# Nanobody substitutions against a Thermaceae head-tail adaptor protein

Target, the head-tail adaptor protein from Thermaceae: MNNVLARIYTTKQRLDAGFRVDEIGALLLEQPAQLVSPTRPWERAAALEGIFSATLYVQSAEDLTPSDIAVTEDLASGQSRQWRILRHANSGPEWRLELASREVRRGP

Starting nanobody, numbered sequentially along its chain: QVQLQESGGGLVQAGGSLRLSCAASGTDIFFYSMGWYRQAPGKERELVAGINFKDNTDYADSVKSRFTISRDNAKNTVYLQMNSLKPEDTAVYYCAATGIAPGSPTYWGQGTQVTVSS

Modelled complex:
């Protein structure tokens, strides 16, 4: 069951005074998708410390291995989250993207 | 508000080692390109080492093989390990962070002094 609107992006590098700086690149895909939250105890414990992981299932005939960033908007709540895409796997047009994110840290 | 706090500077003899730390708050460095710069008196600020959000690293030629940049995303902290220090490494060292959004500003720490005596 699709529960998010997913946007899948590449990143690109530029040199700024000899320093490689990353920025968001092309939007590869925008579609409703299924985001599956982890159920393992150590992943739930990590979430209490603001460390999030998830699996995103999308359909694409295009190669998604260049993708680096996913943005998910929860269809029920409207809440958005930015993710790094750590792993890609596909079987036919279905892609399984392993995602990680972090909560924004508040100052003391 | 993004804040960067450097620590670990000090006085060290030539040939010695120091490890600098840069603790970030107000953002998660997981999505940031991070770097160390230095400025000696009367000189321009120069890049020392950088690490992008995918962990690709860059080094100034003058520090290559002696310095190592790393990050610990769980601690929201970037490190600079400085080995085989030389008097010419004496400078104020600054941590810098740039986000992935186009046009993101670079955030700077207040700096930490490193002094290498002969």
């Amino acid at each position: 069951m699709n529960n998010v609107l997913a946007r899948i992006y590449t990143t690109k590098q530029r040199l700024d005074a000899g320093f490689r700086v990353d920025e968001i690149g092309a939007l590869l895909l925008e579609q409703p998708a299924q985001l599956v939250s982890p159920t393992r105890p150590w992943e739930r414990a990590a979430a209490l410390e603001g460390i999030f992981s998830a699996t995103l299932y999308v359909q694409s005939a295009e190669d998604l291995t260049p993708s680096d960033i996913a943005v998910t908007e929860d269809l029920a709540s409207g809440q958005s989250r930015q993710w790094r895409i750590l792993r890609h796997a596909n079987s036919g047009p279905e892609w399984r993207l392993e995602l990680a994110s972090r909560e924004v840290r508040r100052g003391p | 508000q993004v804040q960067l706090q450097e620590s670990g500077g000090g006085l060290v003899q030539a040939g010695g080692s120091l490890r600098l730390s840069c603790a970030a708050s107000g953002t998660d460095i997981f999505f940031y390109s991070m770097g160390w710069y230095r400025q000696a008196p009367g000189k321009e600020r120069e890049l020392v080492a950088g690490i992008n959000f995918k962990d690709n690293t860059d080094y100034a030629d003058s520090v290559k093989s002696r310095f190592t940049i790393s990050r610990d995303n769980a601690k929201n902290t970037v490190y600079l390990q400085m080995n085989s220090l030389k008097p010419e490494d004496t400078a104020v060292y600054y941590c810098a962070a740039t986000g992935i959004a186009p046009g993101s500003p670079t955030y700077w720490g207040q700096g930490t002094q490193v002094t290498v005596s002969s």

Every structure and effect described here was computed, and none comes from a binding measurement.

## CDR1 and CDR2 near target Phe19

Step 1 combined F31Y and S33F in CDR1, and together they severely undermined the predicted interaction. In the starting design, the first baseline, binder Phe31 had rested against target Ile69, Gln82, Trp83 and Arg84. Binder Ser33 had touched target Phe19 and hydrogen-bonded to Asp22. The variant could not be placed reliably on the target. A bulky ring at position 33 may have crowded that polar site, but the two substitutions could not be judged separately.

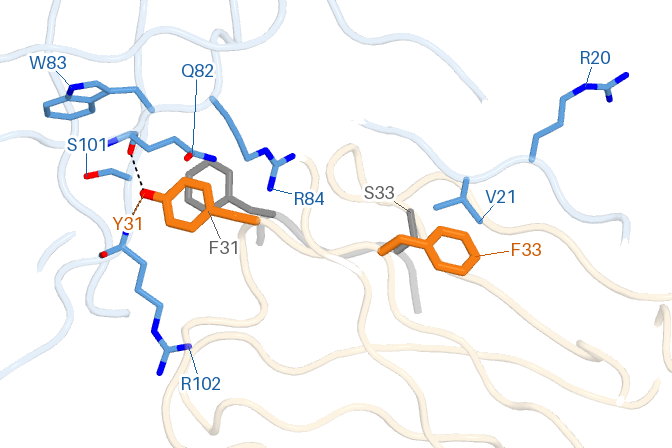
F31Y and S33F near target Arg20, Val21, Gln82, Trp83 and Arg84, with old side chains in gray, new ones in orange and target residues in blue. Only one of the repeated predictions is pictured each time, with dashes for its possible hydrogen bonds; the text counts only contacts that most of the models share.

In step 2, the binder with G35T in CDR1 and G50R in CDR2 underperformed the baseline in the prediction. Both glycines had only grazed target Phe19. Binder Arg50 now lay against that ring, Thr35 made no lasting contact, and Ser33 lost its hydrogen bond to the backbone of target Asp22. Adding side chains where there had been none may have disturbed the neighboring fit.

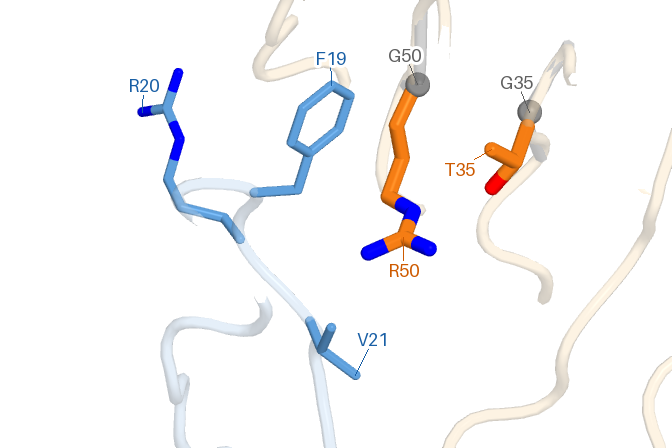
G35T and G50R near target Phe19, Arg20 and Val21, with the old binder superimposed on the new pose.

Step 3 tested S33E alone, which likely made the nanobody a far looser binder. No dependable pose emerged to compare with the serine's hydrogen bonds to target Asp22. Glutamate probably suited the site poorly because it brought a negative charge toward an aspartate and had no side-chain hydrogen to donate.

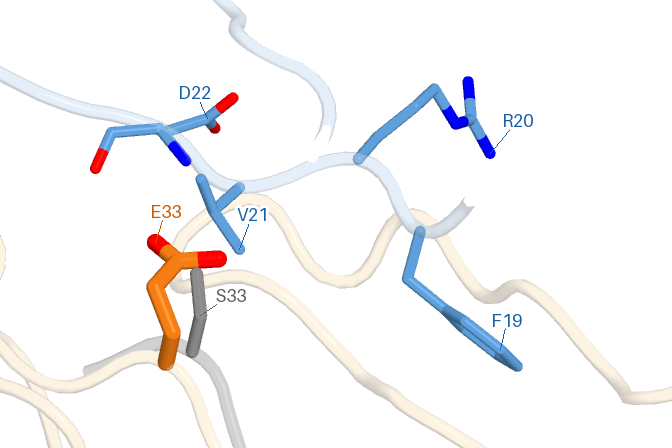
S33E beside target Phe19, Arg20, Val21 and Asp22.

In step 4, the model indicated that D58Y in CDR2 weakened the interface. Binder Asp58 had packed against target Arg20, formed a salt bridge with it and hydrogen-bonded to its backbone. Tyrosine exchanged all this for contact with target Phe19, and binder Thr57 also lost its backbone hydrogen bond to Arg20. Aromatic packing seemed a poor replacement for the polar network.

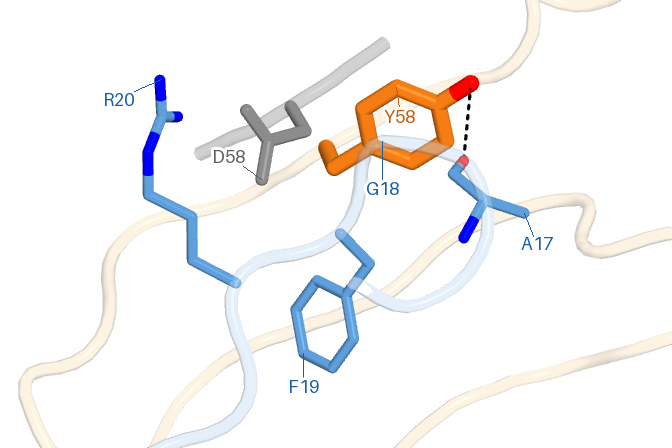
D58Y with target Ala17, Gly18, Phe19 and Arg20.

## CDR1 at positions 30 and 33

Step 5 introduced F30L, and all told this variant was predicted to bind more weakly. Binder Phe30 had spread across target Arg84, Ala100, Ser101 and Arg102, whereas leucine did not reach Arg102. Elsewhere, binder Asp55 gained a salt bridge to target Arg84, while binder Asp58 and Ile100 lost packing against target Arg20 and Ile24, respectively. With changes this scattered, the contacts offered no single cause, and the starting design remained the baseline.

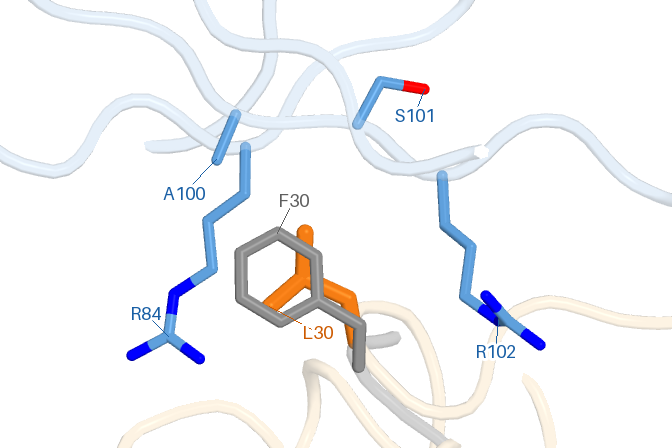
F30L against target Arg84, Ala100, Ser101 and Arg102.

Step 6 made the substitution S33N, which reinforced the computed interaction. Asparagine kept the hydrogen bond to the backbone of target Asp22, gave up the one to its side chain, and packed against Val21 in place of Phe19. A backbone hydrogen bond to Asp22 also passed from binder Phe53 to Lys54. A compact, neutral amide plausibly fitted here because it could donate a hydrogen bond without glutamate's charge or phenylalanine's bulk. S33N entered the baseline.

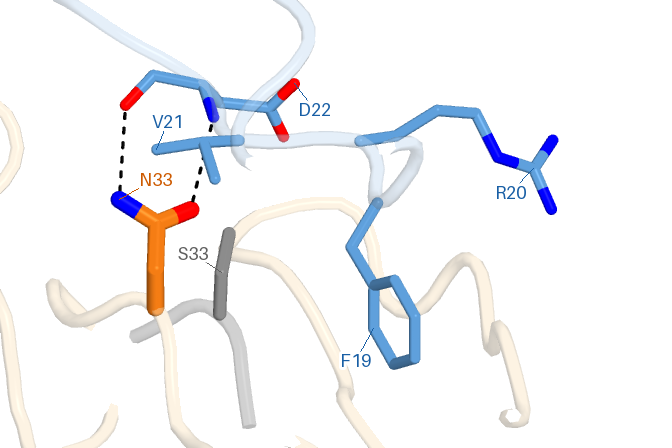
S33N beside target Phe19, Arg20, Val21 and Asp22.

## CDR2 and CDR3 along the target's strands

In step 7, the binder with F53L in CDR2 was predicted to match the baseline. Binder Phe53 had touched target Thr11, Asp22, Ile69 and Arg84. Leucine packed only against Asp22, but kept the backbone hydrogen bond to Arg84 and added one to Asp22. The ring therefore appeared dispensable, and with no gain from replacing it, Phe53 stayed.

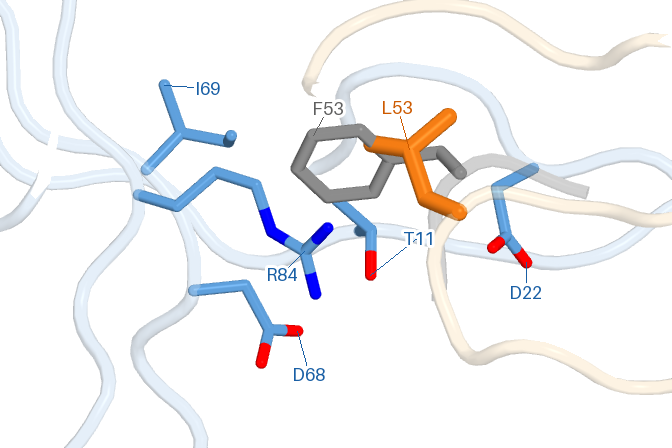
F53L among target Thr11, Asp22, Asp68, Ile69 and Arg84.

Step 8 tried Y59R in CDR2, which likely left the nanobody neither tighter nor looser. Tyrosine and arginine alike merely brushed target Phe19, so the position probably lay too far out for the new charge to matter. The baseline kept Tyr59.

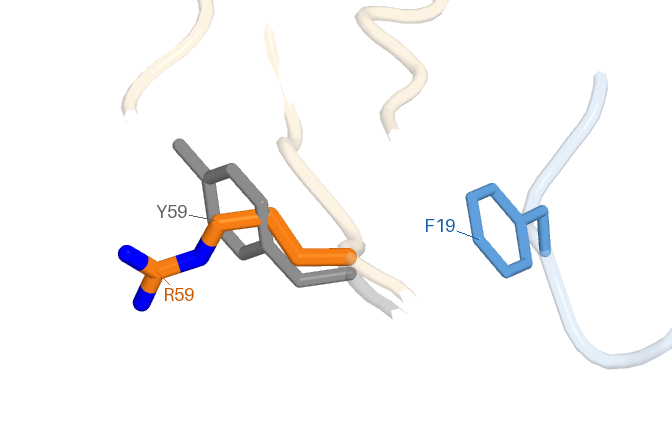
Y59R near target Phe19.

In step 9, P102L in CDR3 left the modelled interface about as strong as before. Binder Pro102 had leaned on target Ile24, and leucine leaned on the adjacent Glu23 instead. This looked like an even exchange of contacts, and it was not carried forward.

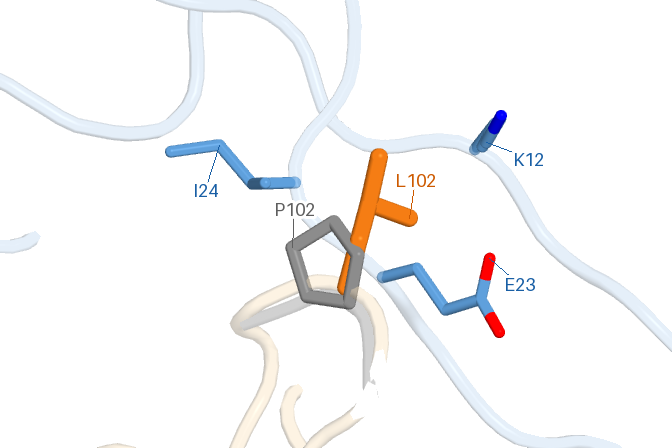
P102L with target Lys12, Glu23 and Ile24.

Step 10 returned to CDR2 with F53N, and on balance the variant was expected to bind more weakly. Asparagine hydrogen-bonded to target Arg84 and, through its backbone, to Asp22, but lost the ring's packing against Thr11, Ile69 and Arg84. Leucine had lost that packing too without penalty. The difference may have been the cost of stripping water from a polar amide, or the loss of the backbone hydrogen bond to Arg84 that leucine had retained.

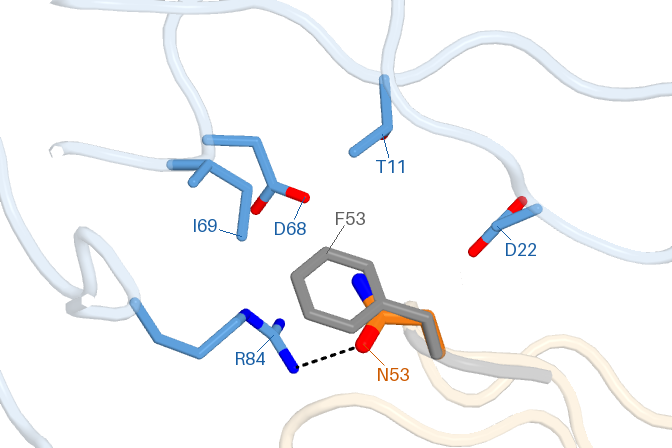
F53N among target Thr11, Asp22, Asp68, Ile69 and Arg84.

## CDR1 and CDR2 around target Arg84

With F30Y in step 11, the predicted interaction was essentially undisturbed. In this baseline, binder Phe30 covered target Arg84, Ala100 and Ser101. Tyrosine left Ala100, extended to Arg102 and Glu103, and made a backbone hydrogen bond to Arg84, while binder Asp28 lost its hydrogen bond to the backbone of target Arg102. The broader contact brought no net benefit, so Phe30 remained.

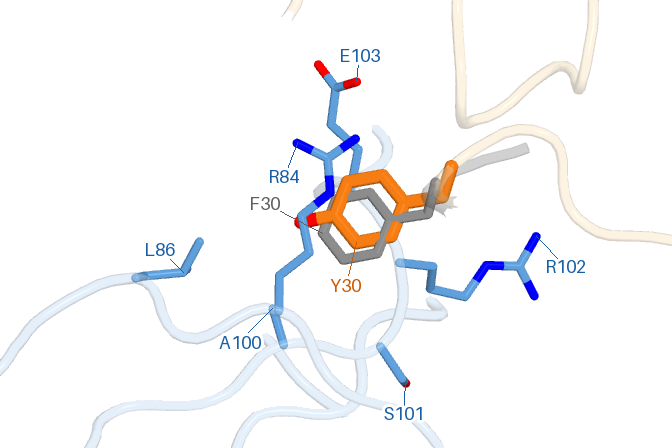
F30Y with target Arg84, Ala100, Ser101, Arg102 and Glu103.

In step 12, the binder with F30I also matched the baseline in the prediction. Isoleucine held on to target Arg84 and Ala100 but not Ser101, and the same Asp28 hydrogen bond disappeared. An aromatic ring was thus apparently not essential, although the baseline kept it. The contacts did not explain why leucine had fared worse, and that comparison had been made before S33N.

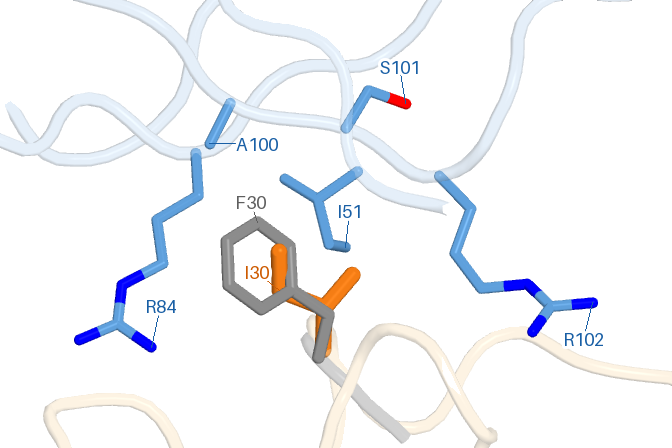
F30I with target Arg84, Ala100, Ser101 and Arg102.

Step 13 tested K54R in CDR2, which likely produced a looser binder. Arginine preserved the lysine's contacts with target Asp22 and its salt bridge to Asp68, and even added a hydrogen bond to Thr11. The contacts did not account for the decline, a reminder that an extra hydrogen bond need not be an improvement.

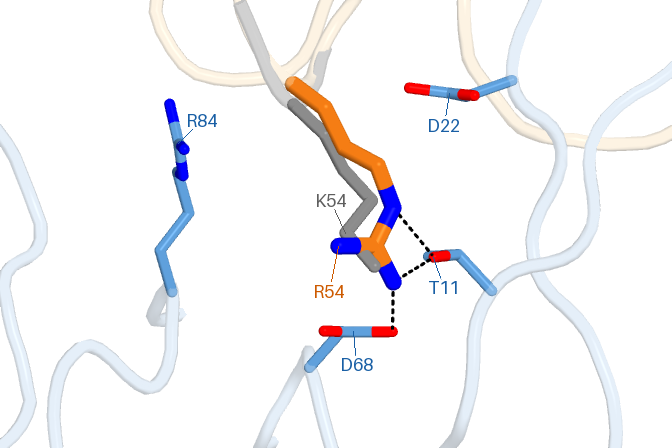
K54R near target Thr11, Asp22, Asp68 and Arg84.

Step 14 paired F53I with D58L, both in CDR2, and according to the model they weakened the interface. Binder Ile53 made the same contacts as the tolerated leucine. Leu58 retained packing against target Phe19 but lost the aspartate's hold on Arg20, and binder Asn56 and Thr57 let go of Arg20 as well. The resemblance to D58Y pointed toward position 58, though neither substitution was tested alone.

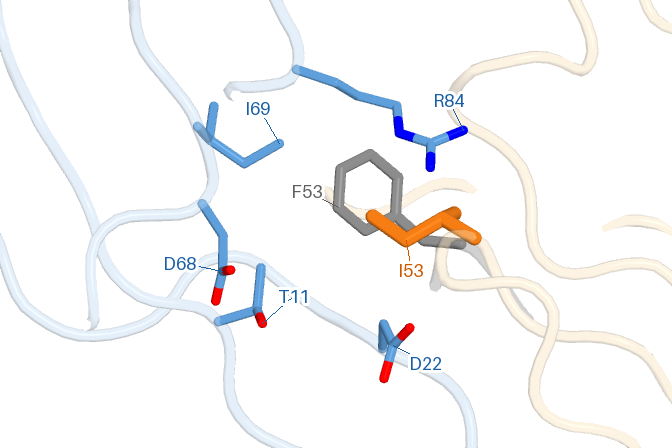
F53I among target Thr11, Asp22, Asp68, Ile69 and Arg84.

## Position 28 and target Arg102

Step 15 introduced D28S in CDR1, and overall the variant was predicted to bind more strongly. Binder Asp28 had formed a salt bridge with target Arg102 and a hydrogen bond to its backbone. Serine gave up both and simply packed against Arg102 and Glu103. Exposed salt bridges often contribute little, and removing a negative charge near target Glu103 may have been worth more. D28S joined the baseline.

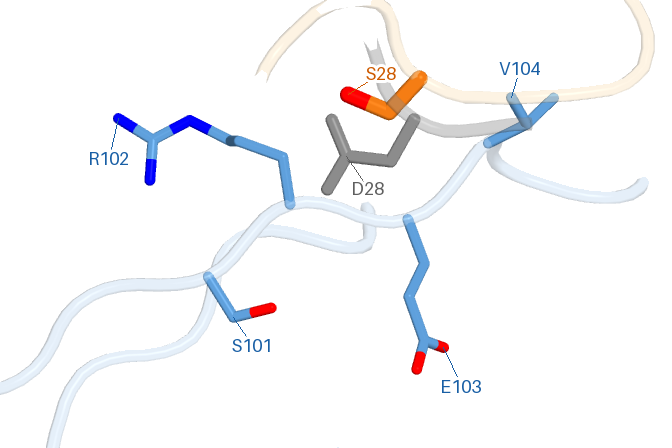
D28S beside target Ser101, Arg102, Glu103 and Val104.

In step 16, S28Y at the same position undermined the computed interaction. Tyrosine reached farther, touching target Val104 and hydrogen-bonding to the backbone of Glu103. However, binder Phe30 lost contact with target Ser101 and Arg102, and binder Ile100 stopped packing against target Ile24. The large ring may have won its contacts by displacing others, so Ser28 stayed.

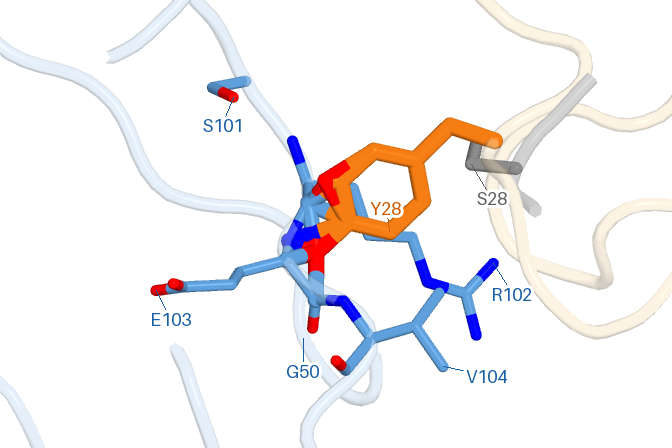
S28Y with target Ser101, Arg102, Glu103 and Val104.

## CDR2 and CDR3 near target Asp22 and Ile24

In step 17, the binder with K54L in CDR2 and P105R in CDR3 was predicted to outbind the baseline. Leu54 gave up the salt bridge to target Asp68, but kept the packing against Asp22 and Asp68 and the backbone hydrogen bond to Asp22, and added contact with Thr11. Binder Asn33 and Asn52 also settled against target Phe19. Binder position 105 made no persistent contact as either proline or arginine. Given the result with K54R, position 54 may have suited a compact nonpolar side chain better than a long charged one, but an indirect effect of P105R could not be excluded. Both were carried forward.

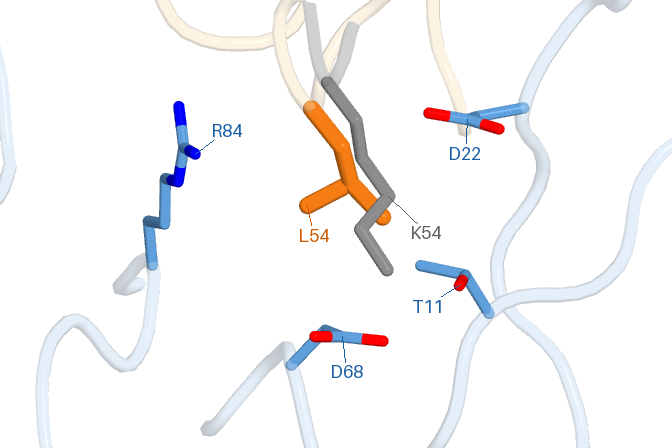
K54L near target Thr11, Asp22, Asp68 and Arg84.

Step 18 combined F30I in CDR1 with I100D in CDR3, which likely made the nanobody a much looser binder. Binder Ile100 had packed against target Glu23, Ile24 and Ile69, with a backbone-to-backbone hydrogen bond to Ile24, while Phe30 had covered the patch around target Arg84. The variant yielded no trustworthy pose. F30I had been tolerated on an earlier baseline, so I100D was the likelier cause, since it would put a negative charge against isoleucines and beside a glutamate.

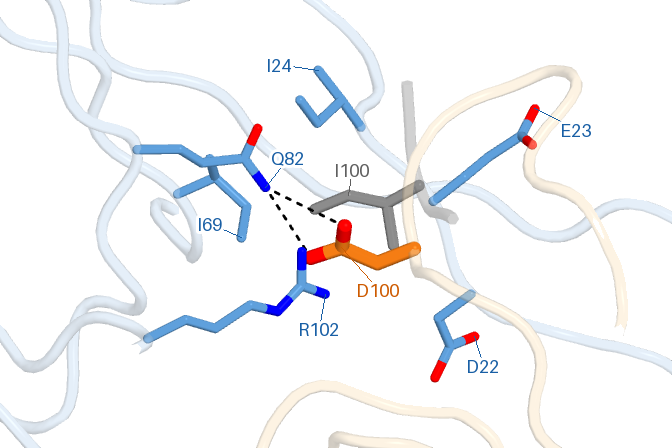
I100D with target Asp22, Glu23, Ile24 and Ile69.

## The interface as a whole

The best design was the baseline from step 17, carrying D28S, S33N, K54L and P105R. It was predicted to bind far better than the starting nanobody, with a confidently modelled interface.

Final nanobody: QVQLQESGGGLVQAGGSLRLSCAASGTSIFFYNMGWYRQAPGKERELVAGINFLDNTDYADSVKSRFTISRDNAKNTVYLQMNSLKPEDTAVYYCAATGIAPGSRTYWGQGTQVTVSS

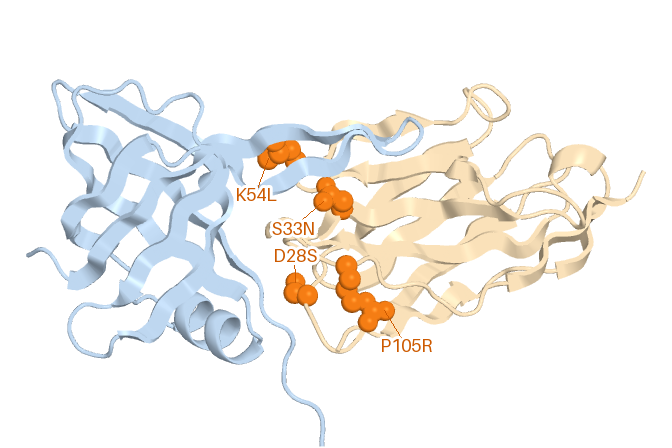
The final complex, with the target in pale blue, the binder in pale orange and side chains that differ from the start as orange spheres.

The predictions favored a binder that gripped the target strand from Phe19 to Ile24. That meant the neutral hydrogen-bond donor Asn33 at target Asp22, the acidic Asp58 at target Arg20 and the hydrophobic Ile100 against target Ile24 and Ile69. Binder position 53 accepted nonpolar phenylalanine or leucine, and Leu54 was favored when accompanied by P105R. On the patch formed by target Arg84 and Ala100 to Glu103, the predictions favored a small, neutral residue at binder position 28 and phenylalanine at 30, where tyrosine and isoleucine were also tolerated. Binder positions 59 and 102 were indifferent to the substitutions tried.

The predictions argued against glutamate at binder position 33, tyrosine at 28, leucine at 30 in the starting design, asparagine at 53, arginine at 54 and any loss of Asp58. With less certainty, because these came in pairs, they also disfavored a ring at 33, an acid at 100 and side chains in place of Gly35 and Gly50.